User: An exposed tryptophan, flanked by phenylalanines and lysines, stands out at the binding site of this cold-shock protein from Alphaproteobacteria. What makes a 68-residue minibinder better against it?

Target: MHSKPRPMQGTRVTAHVKWFNGEKGFGFVSPADGTPDAFLHTSVLGAVGLNSIAEGTEINCEVGQGPKGPQVVRIIDVGNVPARGAAPMMGGGGGAPAPGGEEASITGTVKWFKPEKGFGFIAADDGGKDVFIHKSVLRKCGLASLDSDQRVRISIQVTAKGREATWIGPA

Starting binder: SDYYLRLVISEMNALMREAYGGKYKDDFFKEDDDIEEIIEDFEEFKENYEFARERAESMLSFLRSQLQ

Modelled complex:
């Protein structure tokens, strides 16, 4: 370990790119020493001639304490790119989306709903993953909110990624 | 109002929209929301969707660093 960190400068680390969103221009790196993920912005990539970077790419960089957390302040060297064809992290790569029957209803218990955020979750009695409930479904069914532990009846649409309520009413 | 916080919150909202097929266009989280509340609510989402776990974990780590 070299050079003591200064508040606005970084500590030199080896890390790999954990993920990077090229459209939004940011992602995170995972330092090899196990310290927390560090924010990586496209402007730092621009300094080394890149506007995006592949997941798993090894980098030598300086990680500093940003205004409220670790961030890559400078890239020193861009190393090996991971082997291709290894990361099917794509959603929707699973089974075909099937339109669910809108009349399949089950009962469940509201875990929570936050009107200010416009969503919540319901623990359905079938023991599956919790069911997302959006405020537009409540509004369509004449409700403004739900209370924790309230018993409800819901129609569920299942996708490869999760479950959501399409209708809600009294149990 | 931190620019990086806005980017992270934008991506969190995008993950939630993607999980539900893009039918809801909401900003589920806003940059001036209580950070601890955002963390709690997004943890629930993370526990119910497998495809985004590593990305969700990075963003939760970032949000937790905002509380120091």
């Amino acid at each position: 370990m070299h050079s003591k960190p200064r508040p606005m400068q970084g500590t030199r680390v080896t890390a790999h790119v954990k993920w990077f969103n090229g459209e939004k221009g940011f992602g995170f790196v995972s330092p090899a020493d196990g310290t927390p993920d560090a924010f990586l912005h496209t402007s730092v990539l621009g300094a080394v001639g890149l506007n995006s970077i592949a997941e798993g790419t090894e980098i030598n960089c300086e990680v500093g304490q940003g205004p409220k957390g670790p961030q890559v302040v400078r890239i020193i060297d861009v190393g090996n790119v991971p082997a291709r064809g290894a990361a099917p992290m794509m959603g929707g790569g699973g089974g075909a989306p099937a339109p669910g029957g809108e009349e399949a209803s089950i009962t469940g218990t509201v875990k929570w709903f936050k009107p200010e955020k416009g969503f919540g979750f319901i623990a359905a009695d079938d023991g599956g993953k919790d069911v997302f409930i959006h405020k537009s479904v409540l509004r369509k069914c004449g409700l403004a909110s739900l209370d924790s532990d309230q018993r409800v009846r819901i129609s569920i649409q299942v996708t490869a990624k999760g479950r959501e309520a399409t209708w809600i009413g009294p149990a | 109002s931190d620019y990086y916080l806005r980017l992270v919150i934008s991506e969190m909202n995008a993950l939630m929209r993607e999980a539900y097929g893009g039918k809801y266009k909401d900003d589920f989280f806003k940059e001036d929301d209580d950070i601890e509340e955002i963390i709690e609510d997004f943890e629930e989402f993370k526990e119910n969707y497998e495809f985004a776990r590593e990305r969700a974990e990075s963003m939760l780590s970032f949000l937790r660093s905002q509380l120091q």

Advisor: Each round tests one swap in the parent sequence, meaning the best design so far. All structures and outcomes are computed predictions, with no experimental confirmation.

User: Does the D26Y variant hold on to the target more tightly?

Advisor: Seemingly not; its predicted grip loosens greatly. In a binder loop, Asp26 hydrogen-bonds to the target's His134 and forms a salt bridge with its Lys135. Tyrosine removes the charge and adds bulk, either of which may matter, but the variant has no reliable modelled placement to inspect.

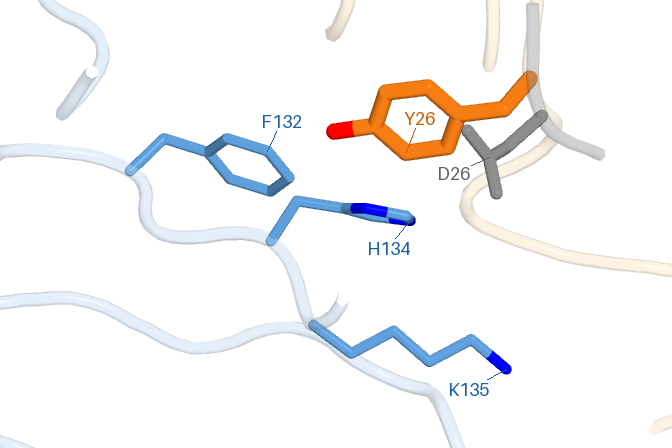
D26Y is shown with the old side chain in gray, the new one in orange, and target residues Phe132, His134 and Lys135 in blue. The close-ups each come from a single predicted structure, whose polar contacts are dashed; the text follows the consensus of the predictions, so the two can differ.

User: Does Y24K disrupt the binder's association with the target?

Advisor: Yes, association is predicted to suffer. The binder's loop residue Tyr24 rests against target Phe132 and His134 and hydrogen-bonds to Glu164. Lysine only grazes target His134 and Ser136, and the neighbouring binder Lys23 loses its polar contacts, suggesting that the ring also steadies the loop.

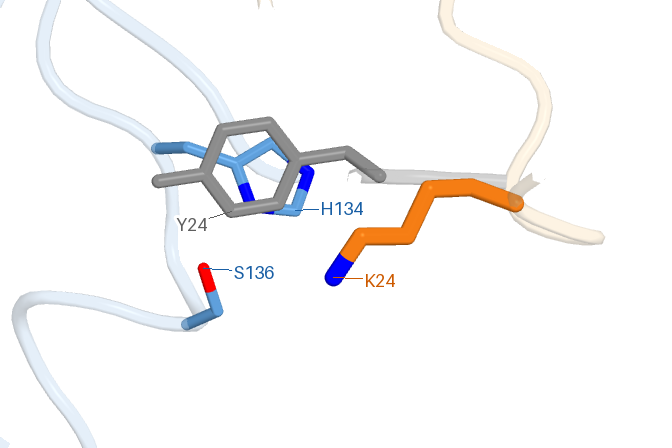
Y24K is shown near target His134 and Ser136, with the old binder laid onto the new pose.

User: Is complex formation favoured or disfavoured by S58V?

Advisor: Strongly disfavoured, in the prediction. Ser58, in the binder's third helix, hydrogen-bonds to target Lys18, Trp19 and Asp37. With valine, no dependable complex emerges. A branched side chain lacking a hydroxyl probably fits this polar niche poorly.

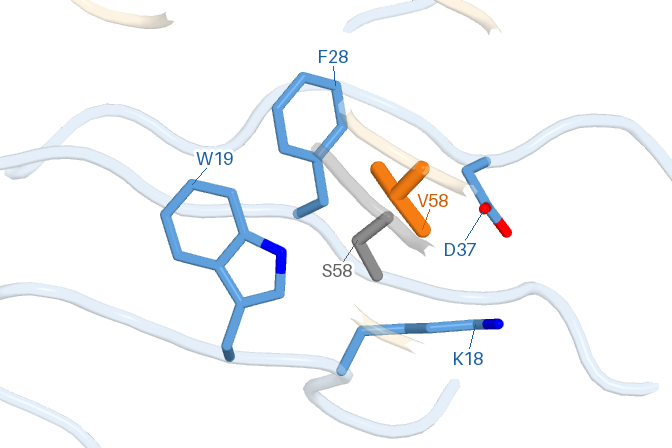
S58V is shown with target Lys18, Trp19, Phe28 and Asp37.

User: How does N48W compare with the parent sequence?

Advisor: It is predicted to underperform by a wide margin. Asn48, in the binder's second helix, lies against target Asp130 and hydrogen-bonds to its backbone. Tryptophan may be too large here, though the variant's position is too uncertain to confirm that.

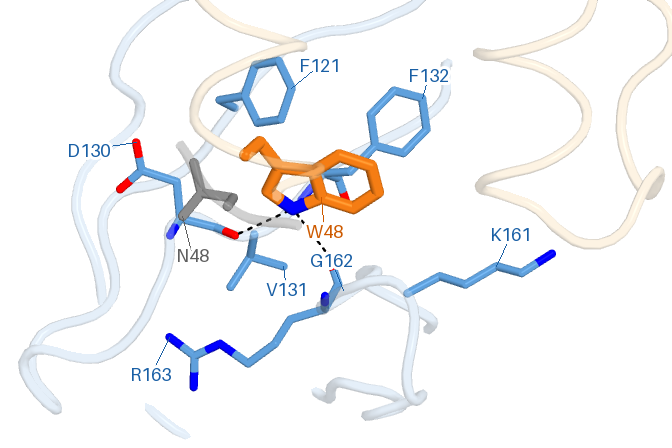
N48W is shown with target residues including Phe121, Asp130, Phe132 and Lys161.

User: In the computational model, does R55F tighten or loosen the complex?

Advisor: It loosens the modelled complex sharply. Arg55, in the binder's third helix, lies against target Trp19, possibly gaining from the attraction between a positive charge and an aromatic ring. Phenylalanine cannot supply that charge, and no trustworthy arrangement is found for the variant.

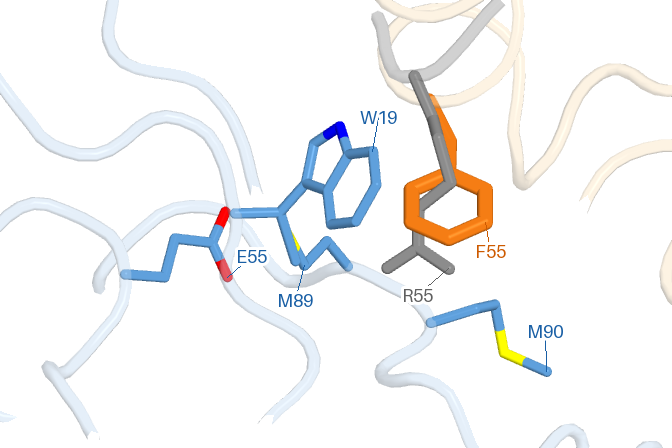
R55F is shown with target Trp19, Glu55, Met89 and Met90.

User: Does the F28L variant hold on more tightly?

Advisor: Seemingly not; its computed grip is far looser. The binder's loop residue Phe28 nestles among target Phe119, Phe132 and His134. The leucine variant cannot be placed with confidence, which suggests that this aromatic patch needs a broad ring as well as hydrophobicity.

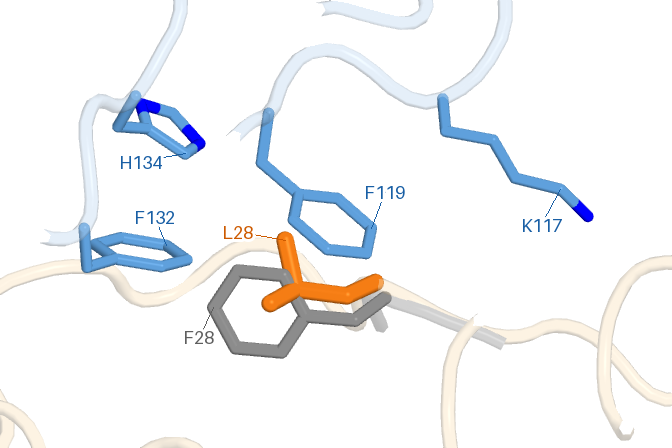
F28L is shown with target Lys117, Phe119, Phe132 and His134.

User: Does Y24Q disrupt association?

Advisor: Yes, predicted association is severely disrupted. Glutamine can form hydrogen bonds, but lacks the ring that binder Tyr24 sets against target Phe132 and His134. Both replacements tried here point to the ring's value, although the unreliable glutamine structure cannot explain why it fares worse than lysine.

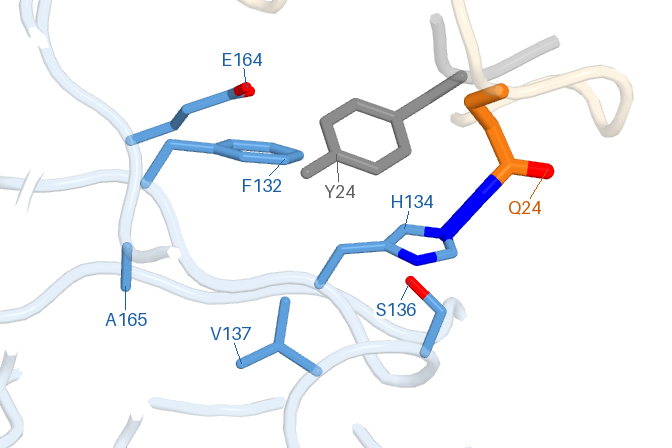
Y24Q is shown with target residues including Phe132, His134 and Glu164.

User: Is complex formation favoured or disfavoured by E11Q?

Advisor: Neither; predicted formation is about the same, so the starting design remains the parent sequence. In the binder's first helix, glutamine gives up Glu11's salt bridge to target Lys24 but still touches Trp19, Lys24 and Phe26 and hydrogen-bonds to Asn21. Shape and hydrogen bonding appear to matter more than charge here.

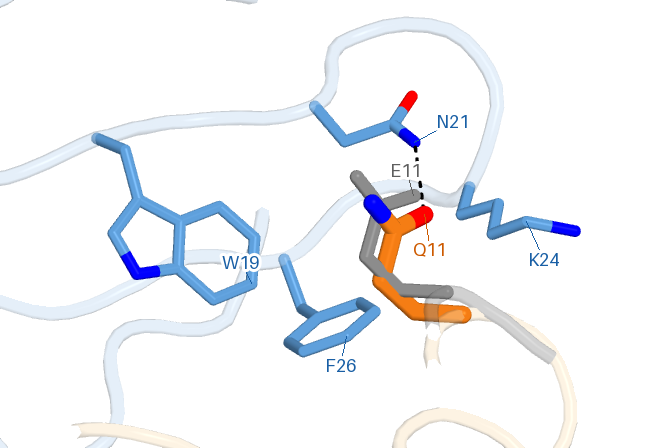
E11Q is shown with target Trp19, Asn21, Lys24 and Phe26.

User: How does E18D compare with the parent sequence?

Advisor: It probably matches it in predicted binding, and is not kept. Glu18, in the binder's first helix, forms a salt bridge with target Lys161. Aspartate preserves that pairing and adds a backbone hydrogen bond, so the shorter reach seems tolerated.

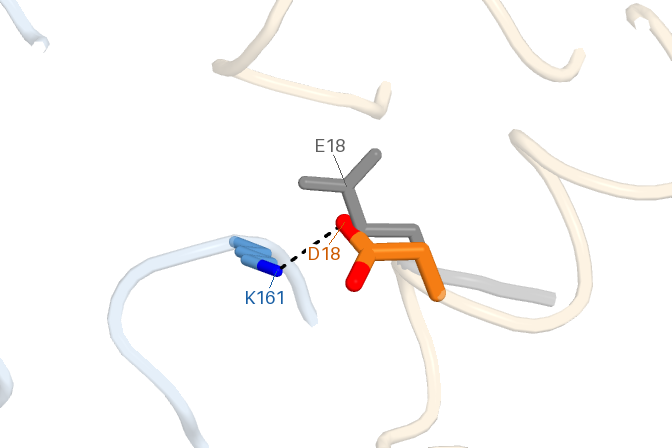
E18D is shown with target Lys161.

User: Does Y49H tighten or loosen the modelled complex?

Advisor: It tightens the modelled complex and enters the parent sequence. In a binder loop, Tyr49 touches target Lys161 and Gly162, whereas histidine settles against Phe121. Binder Asn48 also gains a hydrogen bond to target Asp130. The smaller ring may seat this region better, outweighing losses such as the salt bridge from binder Glu50 to target Lys129.

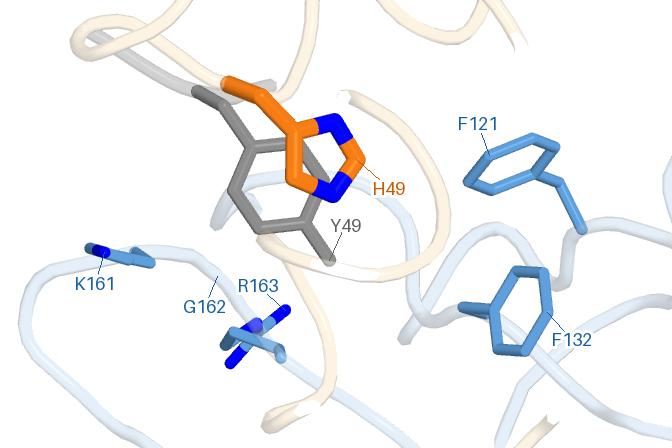
Y49H is shown with target Phe121, Phe132, Lys161, Gly162 and Arg163.

User: Does the N48E variant hold on more tightly?

Advisor: Seemingly not; its predicted grip loosens. Glutamate keeps binder Asn48's hydrogen bond to the backbone of target Asp130, but loses the additional bond to that residue. It also brings negative charges together, which probably causes repulsion.

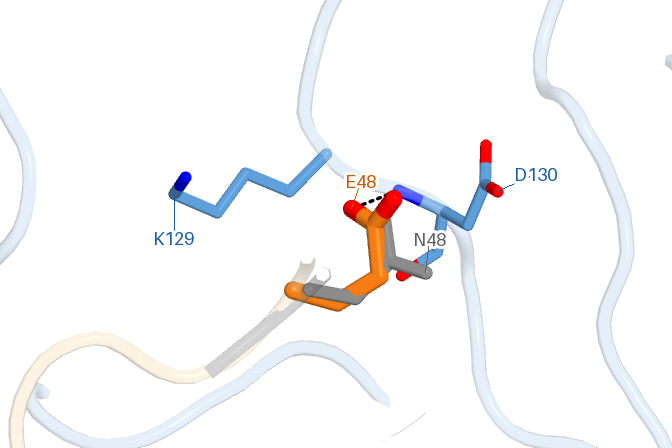
N48E is shown with target Lys129 and Asp130.

User: Does S65A disrupt association?

Advisor: No, predicted association is promoted, and the swap is carried forward. Ser65, in the binder's third helix, hydrogen-bonds to the backbone of target Lys68, while alanine merely brushes Lys68 and Gly69. The contacts do not explain the gain; alanine's preference for helices might.

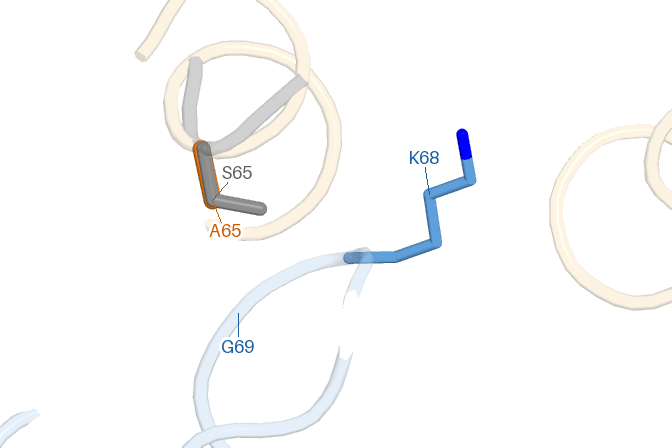
S65A is shown with target Lys68 and Gly69.

User: Is complex formation favoured or disfavoured by A14D?

Advisor: Strongly favoured in the prediction, so it joins Y49H/S65A in the parent sequence. Ala14, in the binder's first helix, hardly reaches target Lys24, but aspartate forms a salt bridge with it. That pairing likely outweighs the hydrogen bonds to target Lys18 that binder Glu54 and Ser58 lose.

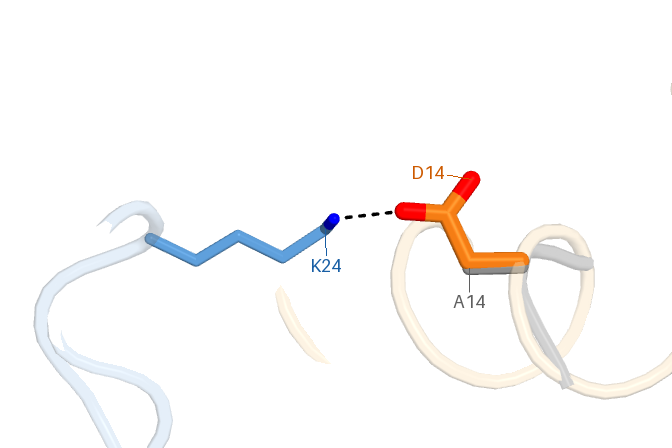
A14D is shown with target Lys24.

User: How does N48M compare with the parent sequence?

Advisor: It is expected to underperform badly. Methionine touches target Phe121 and Asp130 but loses binder Asn48's hydrogen bonds to Asp130, while contacts elsewhere are both gained and lost. Together with the tryptophan and glutamate rounds, this suggests a need for a compact, neutral, polar side chain.

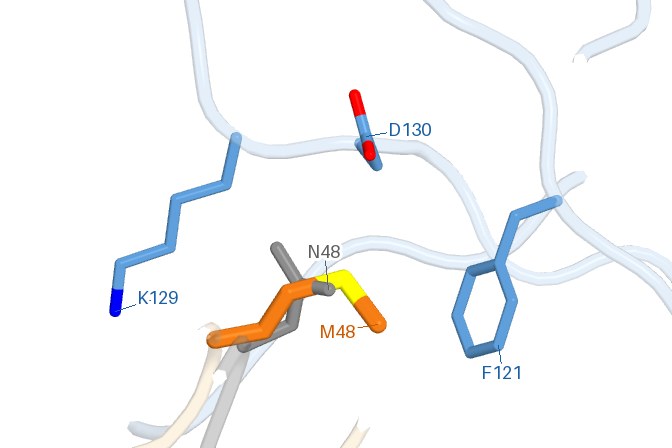
N48M is shown with target Phe121, Lys129 and Asp130.

User: Does S61M tighten or loosen the modelled complex?

Advisor: Neither; the modelled complex is about as tight, and serine stays. Ser61, in the binder's third helix, scarcely meets target Pro36, while methionine leans on Pro36 and Asp37. Extra contact with this loop apparently adds little.

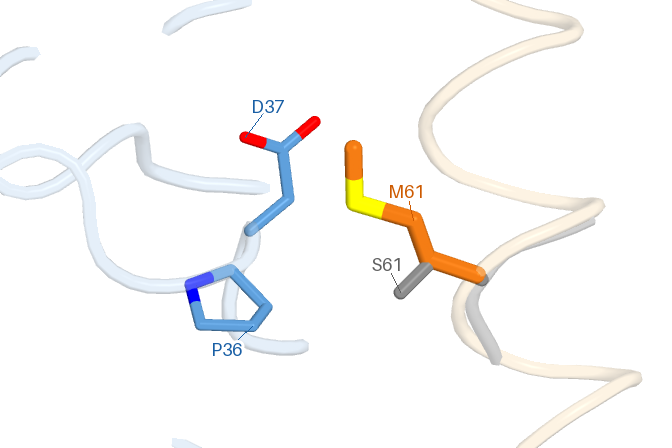
S61M is shown with target Pro36 and Asp37.

User: Does the K23E variant hold on more tightly?

Advisor: Seemingly not; its predicted grip is much weaker. The binder's loop residue Lys23 hydrogen-bonds to target Gln157 and forms a salt bridge with Glu164. Glutamate loses both and probably repels Glu164, which also loses its hydrogen bond from binder Tyr24.

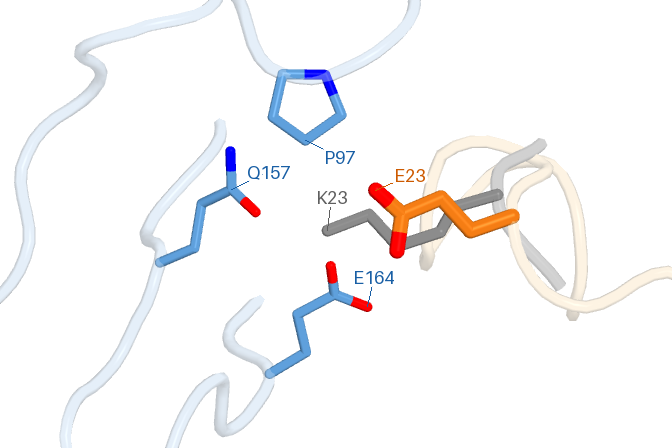
K23E is shown with target Pro97, Gln157 and Glu164.

User: Does E18Y disrupt association?

Advisor: No, predicted association is essentially unaffected, and the swap is not kept. Tyrosine gives up binder Glu18's salt bridge to target Lys161, but still lies against that lysine and makes a backbone hydrogen bond to it. As with aspartate, the position seems permissive.

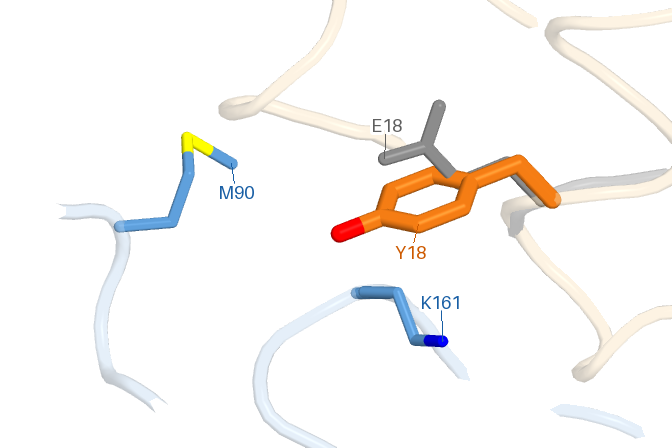
E18Y is shown with target Met90 and Lys161.

User: Is complex formation favoured or disfavoured by D14S?

Advisor: Disfavoured, according to the prediction, so binder Asp14 stays. Serine replaces the salt bridge to target Lys24 with a hydrogen bond. Since alanine also trails aspartate, the negative charge probably supplies the advantage.

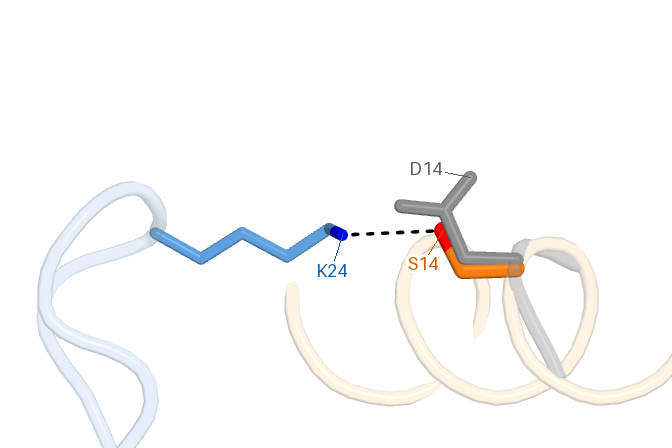
D14S is shown with target Lys24.

User: Which design comes out best overall?

Advisor: The A14D/Y49H/S65A variant, which is predicted to bind far better than the start and has a confidently modelled interface.

Its sequence: SDYYLRLVISEMNDLMREAYGGKYKDDFFKEDDDIEEIIEDFEEFKENHEFARERAESMLSFLRAQLQ

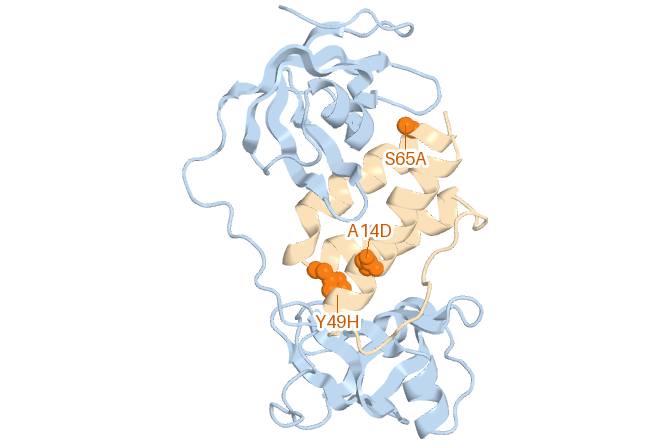
The whole complex is shown with the target in pale blue, the binder in pale orange and the A14D/Y49H/S65A side chains as orange spheres.

User: What does this target want from a binder?

Advisor: The predictions favour covering both of its aromatic patches and matching the polar groups around them. At the patch containing target Trp19, they favour arginine at binder position 55 and a small hydroxyl side chain at 58, with an acid at 14 to meet target Lys24.

At the patch containing target Phe119, Phe121 and Phe132, they favour aromatic rings at binder positions 24 and 28, a positive charge at 23, aspartate at 26, asparagine at 48 and histidine over tyrosine at 49. Elsewhere on the binder, alanine is preferred to serine at 65, while 11, 18 and 61 tolerate the swaps tried.

The predictions argue against removing the rings at binder positions 24 and 28, putting bulkier side chains in place of the compact polar ones at 26, 48 and 58, or adding acids beside target Asp130 and Glu164.